User: The target is a DUF4296 domain-containing protein from a Flavobacteriales bacterium.

Target sequence: MVKNWILIISIFFVGCLTNKSTELVIPRDQFKEILIDIHKMELNHLDSVSILESVLANHNISYDLYKNTILFYSEEPSTMLDILYEVEDSVLD

Starting nanobody, numbered sequentially: QVQLQESGGGLVQAGGSLRLSCTASGRTLSGYAMGWFRQAPGKDREFVAAISLSGGSTDNAGSVKGRFTISRDNAKNTVYLQMNSLKPEDTAVYYCAARVGLLGLPFVPYLYWGQGTQVTVSS

Structure prediction before any mutation:
């Protein structure tokens, strides 16, 4: 019954449908490249949470925009999984 | 494809210990960050622990910090969860999961999941 807390909140949020997802998120291809770069730096640097900050700075992307992009794709899990499989293909054999 | 298989679950008394194992086939785990999750009856699946690609960094949920330790042995293609000082509230199905190396980022989906192993802690 109550297995989708986000969906319940969204239903209560009647009329809060938005077309802003594309304007408030990183373009898909750039987001994929950011994830590839994070993975590669994690492989080489092992233990730095600052990897994210470094990759975002290199792409000139704010942390807030990155976080909004993650939240956007949390509502589109099949698309996010497709992106992650593409990242996997790019960084693994 | 990576296939993940958990083992080591069972019935244990409160205060006891168990070690879960997660073995992969299809690909080596050396290219993946790994996590353990659990789901108690009637509750959402929750994060338990994660380990980086190299094993040099780990993260634990607050409810298990100091009691559970995640580790990996890439030569055996296996990830472990050592569970000490077990409590009845640790009773759940435990799942091992694999993702690309994005350790430290919350809410990032895992690509592959095991079928789960039951852990039951009696008082």

Reply: All structures and binding outcomes here are computed predictions, untested by experiment.

User: What does Gly101→Asp + Leu111→Phe do to the nanobody?

Reply: Both sit in CDR3. The Gly101 backbone hydrogen-bonds to target His39, while Leu111 lies against target Leu84, Tyr85 and Glu88, its backbone bonding to Tyr85. The mutant is predicted to bind more weakly than the starting baseline. It has no reliable pose, so crowding by the larger side chains is only a possible explanation.

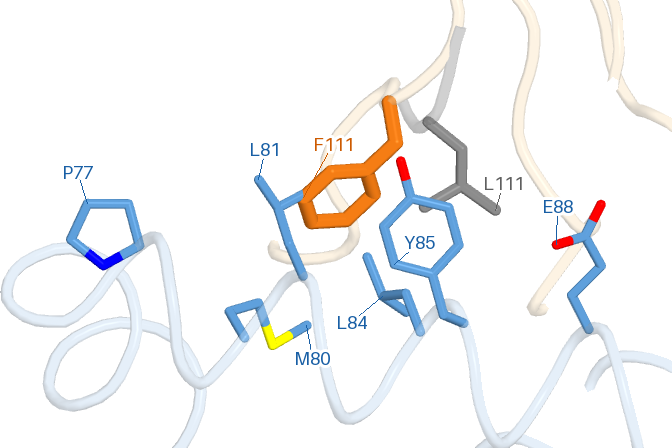
Leu111→Phe is overlaid on the baseline pose near target Leu84, Tyr85 and Glu88, with the old side chain gray, the new one orange and the target blue. These views use one predicted model apiece and draw its polar contacts as dashes; the discussion ignores those that don't recur across predictions.

User: What about Tyr32→Phe + Gly101→Tyr?

Reply: Tyr32 in CDR1 touches target Glu88 and Leu92 and hydrogen-bonds to the former; Gly101 bonds to target His39. Predicted binding is weaker, and the baseline stays. The mutant's placement is uncertain, but phenylalanine lacks the bonding hydroxyl, and tyrosine may not fit where glycine does.

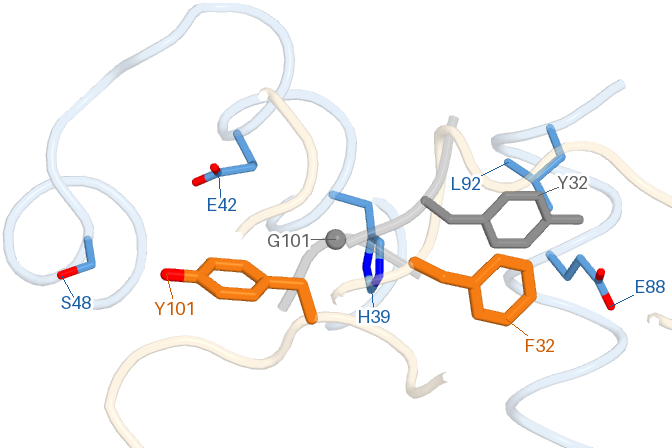
Tyr32→Phe + Gly101→Tyr is shown with target His39, Glu42, Glu88 and Leu92.

User: And Leu53→Arg + Leu111→Phe?

Reply: Leu53 in CDR2 rests on target His39, Glu42 and Leu43, and Leu111 on the target helix around Tyr85. This pair is predicted to bind more weakly, with no dependable pose. Either substitution could disturb a leucine's packing, and neither is kept.

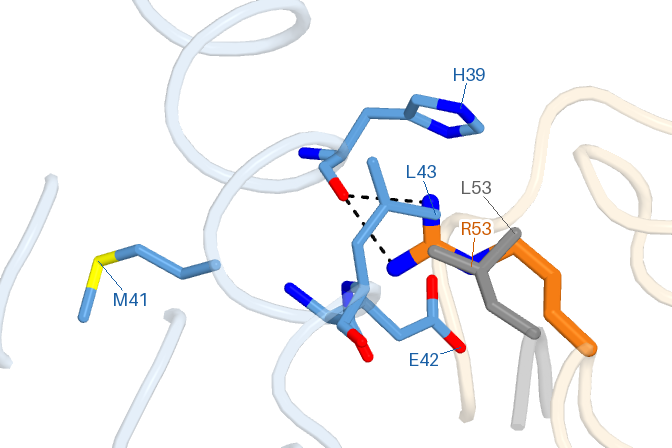
Leu53→Arg appears beside target His39, Glu42 and Leu43.

User: How does Tyr110→Trp + Tyr112→Val fare?

Reply: In CDR3, Tyr110 only grazes target Leu81, whereas Tyr112 lies against target Tyr85 and Glu88 and hydrogen-bonds to that glutamate. The mutant is expected to bind more weakly and is dropped. Its contacts are unclear, though losing the ring and hydroxyl of Tyr112 is a plausible cost.

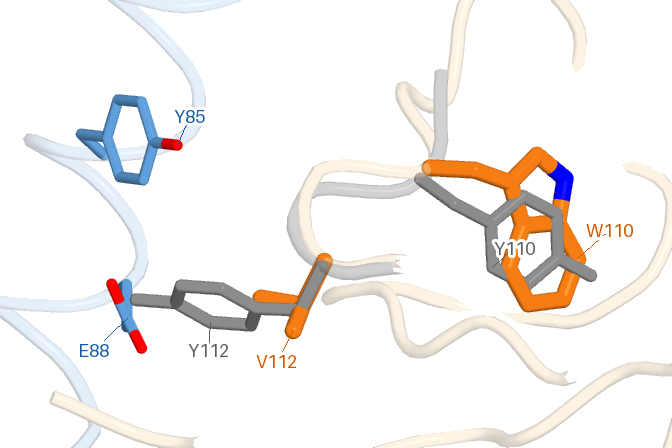
Tyr110→Trp + Tyr112→Val is overlaid on the baseline pose by target Tyr85 and Glu88.

User: What happens with Tyr32→Phe + Val100→Ser?

Reply: Tyr32 bonds to target Glu88, and Val100 in CDR3 contacts target Val87 and Glu88. Modelled binding weakens, leaving the baseline unchanged. No clear pose emerges, but removing a hydroxyl and a nonpolar contact may loosen the hold around Glu88.

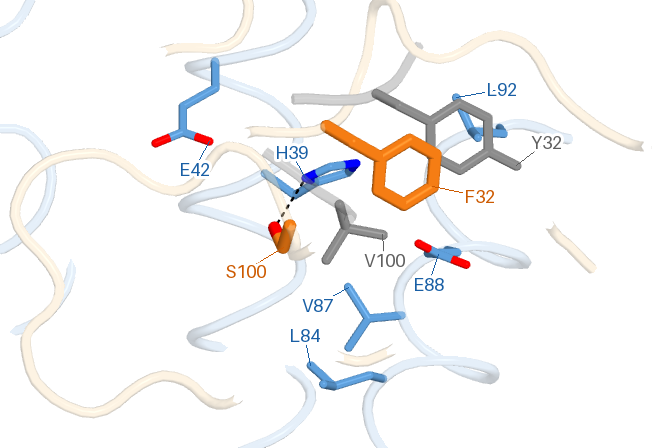
Tyr32→Phe + Val100→Ser is drawn with target Val87, Glu88 and Leu92.

User: And Tyr32→Asp + Leu105→Ile?

Reply: Tyr32 meets target Glu88 and Leu92, while Leu105 in CDR3 sits against target Leu52 and Tyr66. The prediction is weaker binding, without a trustworthy structure, so the pair is set aside. Aspartate might repel Glu88, and isoleucine's branching near the backbone might alter the fit.

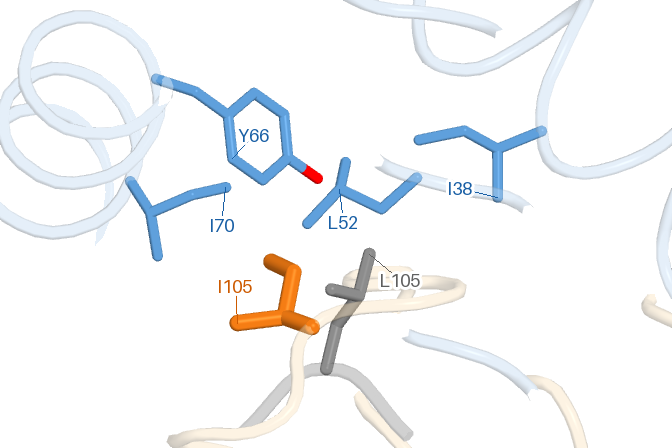
Leu105→Ile is shown among target Ile38, Leu52, Tyr66 and Ile70.

User: What does Leu53→Tyr + Tyr112→Asp do?

Reply: Leu53 touches target His39, Glu42 and Leu43; Tyr112 engages target Tyr85 and Glu88. This mutant is predicted to bind more weakly and is not kept. Its geometry is unresolved, but it swaps a hydrogen-bond partner of Glu88 for a like charge, which is probably unfavorable.

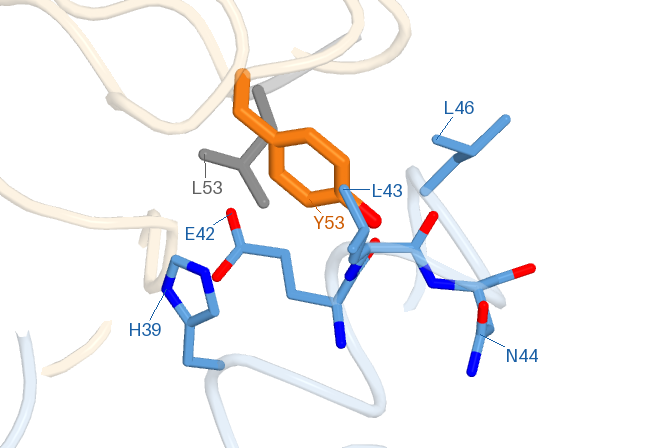
Leu53→Tyr is overlaid on the baseline pose near target His39, Glu42 and Leu43.

User: How about Arg27→Tyr + Leu103→Arg?

Reply: Arg27 in CDR1 forms a salt bridge with target Glu88, and the backbone of Leu103 in CDR3 bonds to target Glu42. Computed binding is weaker, so the baseline holds. There is no reliable pose to inspect, but tyrosine cannot supply the salt bridge's positive charge, which may contribute.

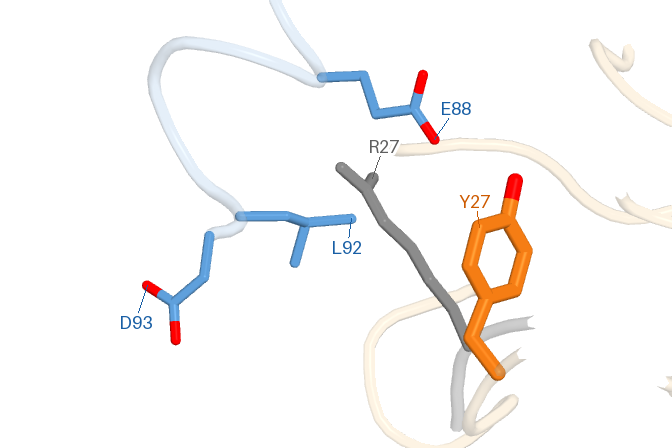
Arg27→Tyr is overlaid on the baseline pose by target Glu88, Leu92 and Asp93.

User: What about Gly31→Arg + Leu102→Ser?

Reply: Gly31 in CDR1 brushes target His39 and Leu92. Leu102 in CDR3 nestles against target Leu35 and Ile38, its backbone bonding to Glu42. Predicted binding is about the same, and the baseline stays.

Arg31 contacts target Leu43 and Leu92, bonds through its backbone to His39, and bonds to the backbone of Val91. Ser102 only skims the target. Elsewhere, binder Arg27 replaces Tyr32 against target Leu92, and binder Leu53 gains a backbone bond to Glu42. The gains may offset the lost leucine contacts.

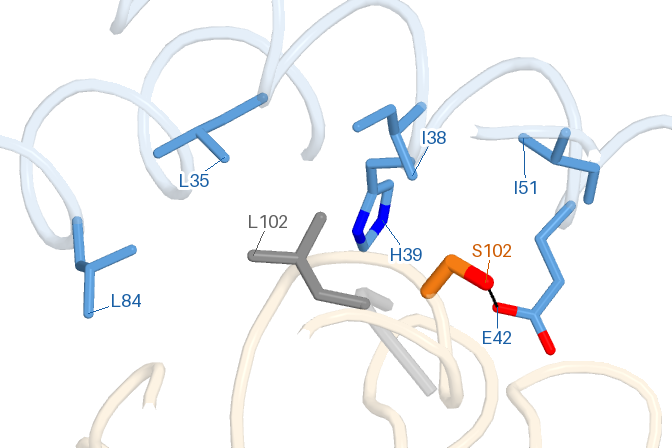
Leu102→Ser appears with target Leu35, Ile38, Glu42 and Ile51.

User: And Gly101→Ser + Tyr110→Phe?

Reply: Gly101 bonds to target His39, and Tyr110 scarcely reaches target Leu81. The mutant is predicted to bind more weakly and is discarded. It cannot be placed reliably; perhaps the loop needs glycine's small size or backbone freedom, though the substitution at 110 could also matter.

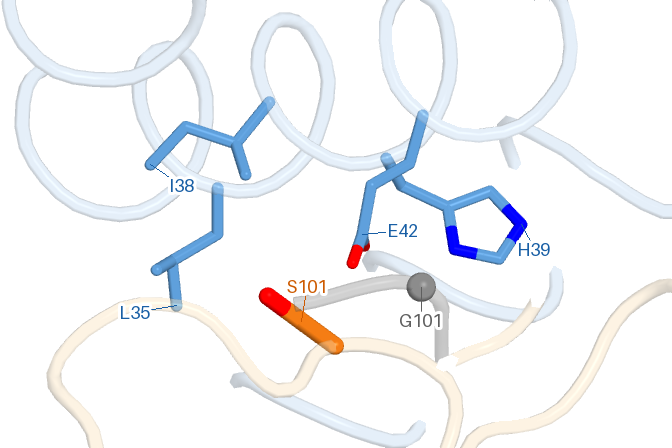
Gly101→Ser is shown near target Leu35, Ile38, His39 and Glu42.

User: What comes of Ser52→Asp + Leu111→Phe?

Reply: Ser52 in CDR2 lightly touches target Glu42, and Leu111 rests on target Leu84, Tyr85 and Glu88. Weaker binding is predicted, with no settled pose, and the baseline stands. Aspartate may repel Glu42. Phe111 recurs in unfavorable pairs, suggesting a poor fit, but it is not isolated.

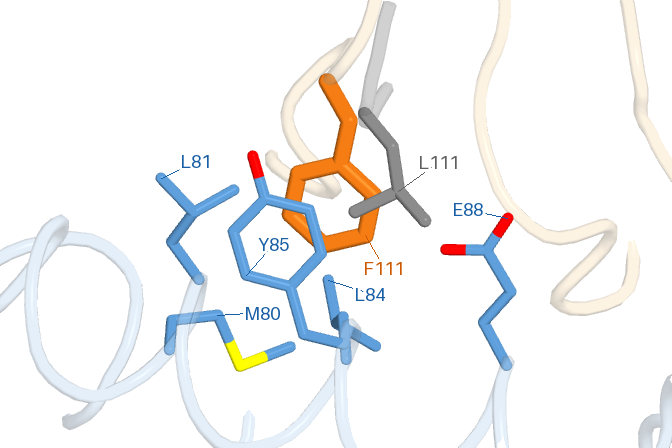
Leu111→Phe is drawn against target Leu81, Leu84, Tyr85 and Glu88.

User: How about Leu102→Gln + Phe107→Leu?

Reply: Leu102 contacts target Leu35 and Ile38 and bonds to Glu42, while Phe107, also in CDR3, has no consistent target contact. This mutant is predicted to bind far more tightly and becomes the baseline.

The pose shifts. Gln102 keeps the backbone bond to target Glu42 and touches Leu43. Leu107 settles against target Leu52 and Tyr63, its backbone bonding to Tyr66. Binder Arg99 gains a salt bridge to target Glu42, binder Gln1 a hydrogen bond to target Tyr85, and binder Val100 contact with target Val91, while binder Tyr32 and Leu53 lose some packing. Leu107 may suit this hydrophobic patch and help reseat the loop, but the credit belongs to the pair.

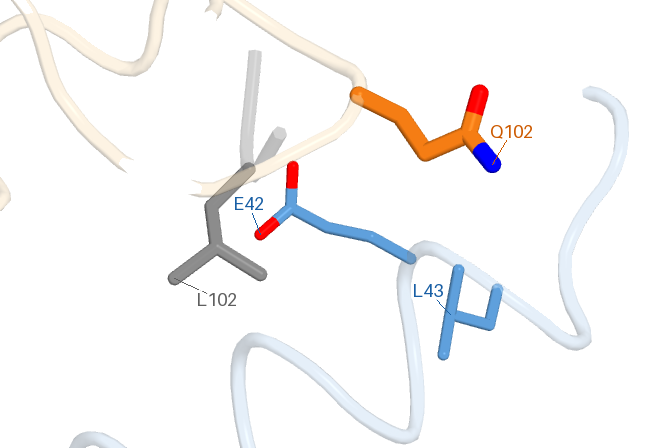
Leu102→Gln is shown by target Glu42 and Leu43, with the earlier binder overlaid on the mutant's pose.

User: What does Arg27→Leu + Gly101→Ala do to that baseline?

Reply: Arg27 still pairs with target Glu88, while Gly101 now only grazes target His39 and Glu42. Predicted binding is far weaker, so neither substitution carries forward. No dependable pose results; the lost charge, a less flexible loop, or both could be responsible.

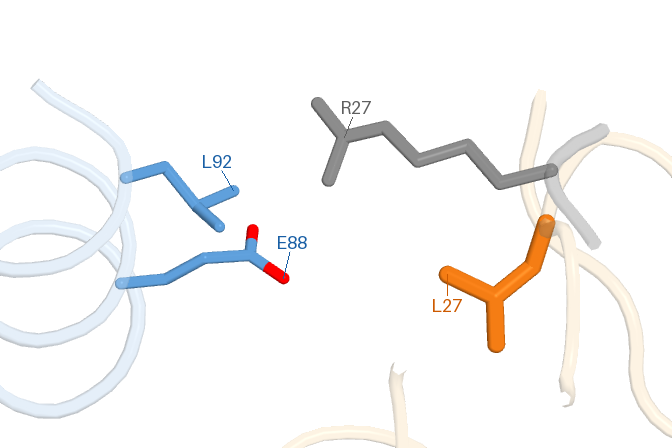
Arg27→Leu is overlaid on the baseline pose near target Glu88 and Leu92.

User: And Ser54→His + Leu103→Phe?

Reply: Ser54 in CDR2 makes no lasting target contact, and the Leu103 backbone bonds to target Glu42. The mutant is predicted to bind more tightly, and both substitutions join the baseline.

Phe103 retains that bond and lies against target Glu42, Leu46, Asp47, Ser48 and Ile51. Binder Gln102 gains a hydrogen bond to the backbone of target His45, while binder Leu105 loses its packing against Glu42. His54 has no stable contact, so the broad ring covering the target loop is the likelier cause, although the two are not separated.

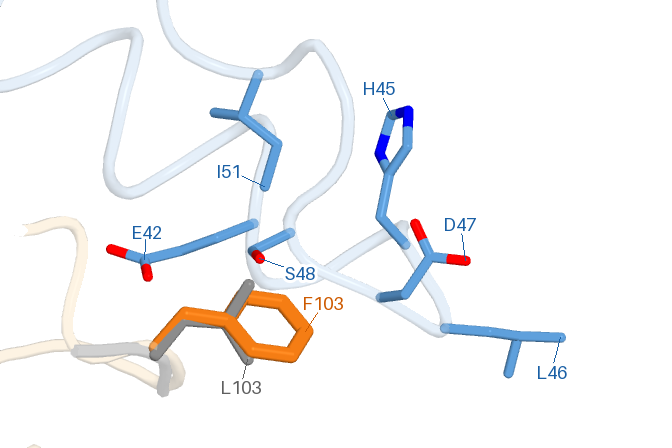
Leu103→Phe appears with target Glu42, His45, Leu46, Asp47, Ser48 and Ile51.

User: What happens with Gln102→Ser + Leu107→Phe?

Reply: Gln102 bonds to target Glu42 and His45, and Leu107 engages target Leu52, Tyr63 and Tyr66. This mutant is predicted to bind far more weakly, so the baseline is retained.

In a shifted pose, Ser102 bonds to target Glu42 and Phe107 touches target Ile70. Binder Tyr32 and Leu53 regain some packing, but Arg99 loses its salt bridge and Gln1 its hold on target Tyr85. This looks like a partial reversal of the earlier shift, suggesting that Gln102 and Leu107 together support the favored arrangement.

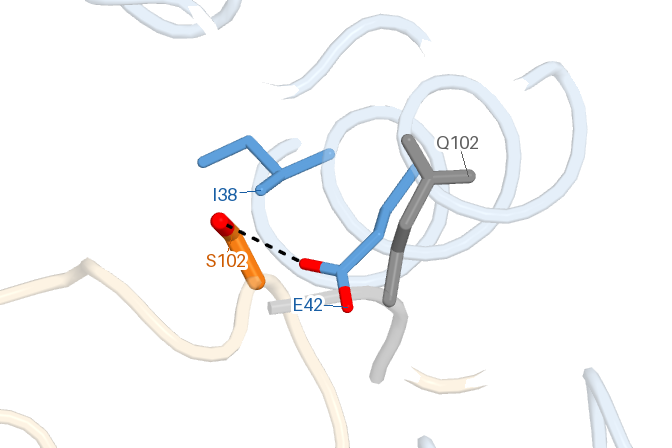
Gln102→Ser is shown by target Ile38 and Glu42, with the earlier binder overlaid on the mutant's pose.

User: How does Tyr32→Phe + Leu111→Gln fare?

Reply: Tyr32 hydrogen-bonds to target Glu88, and Leu111 spans target Leu84, Tyr85 and Glu88. Much weaker binding is predicted, and the pair is dropped. Phe32 hardly reaches Glu88, Gln111 packs only against Leu84, and binder Val100 loses target Val91. The missing hydrogen bond and reduced packing probably loosen the grip on this helix.

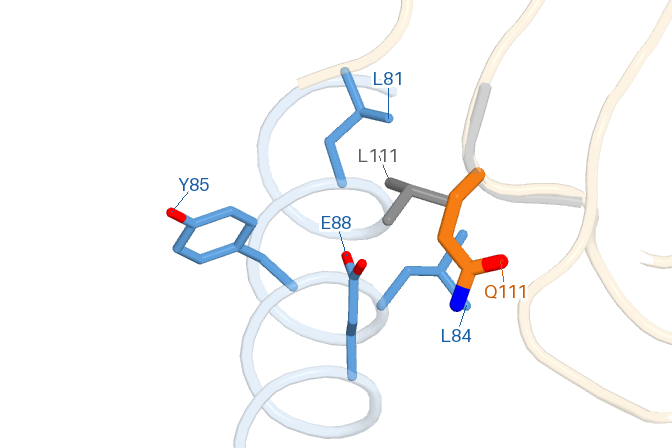
Leu111→Gln is drawn with target Leu81, Leu84, Tyr85 and Glu88.

User: Which design is best overall?

Reply: The baseline carrying Ser54→His + Leu102→Gln + Leu103→Phe + Phe107→Leu is predicted to bind far more tightly than the start, with a confidently modelled interface.

Its sequence: QVQLQESGGGLVQAGGSLRLSCTASGRTLSGYAMGWFRQAPGKDREFVAAISLHGGSTDNAGSVKGRFTISRDNAKNTVYLQMNSLKPEDTAVYYCAARVGQFGLPLVPYLYWGQGTQVTVSS

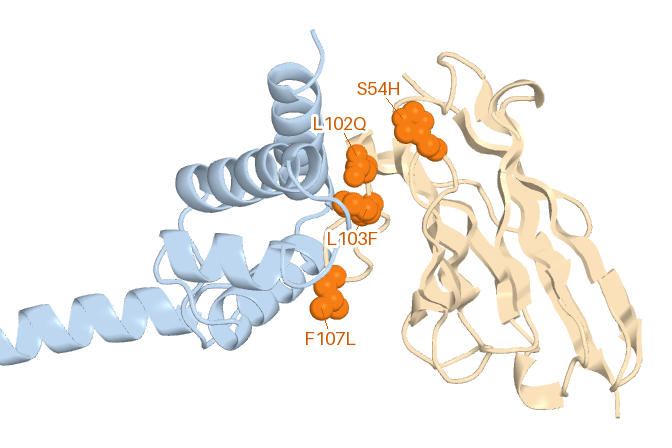
The final complex shows the target in pale blue and the binder in pale orange, with substituted side chains as orange spheres.

User: What does this target want from a binder?

Reply: The predictions favor positive charges and hydrogen-bond donors at two target glutamates. Glu88 takes binder Arg27, Tyr32 and Tyr112, while Glu42 takes binder Arg99 and the backbone at 102 and 103. Glutamine at 102 also reaches the backbone of target His45, and framework Gln1 bonds to target Tyr85.

Around these, they favor nonpolar side chains of suitable shape: an aromatic ring at binder 103 for target Leu46 and Ile51, leucine at 107 for target Leu52 and Tyr63, and leucine at 111 for target Leu84 and Tyr85. Binder Val100 covers target Val91 and Leu92, Val108 meets target Ile38, and Pro109 sits against target Ile70, Met80 and Leu84.

Because the substitutions come in pairs, single-position rules remain inferences. Still, the predictions argue against removing the partners of target Glu88, placing aspartate near either glutamate, replacing binder Gly101 with anything larger, or making binder Leu111 aromatic or polar.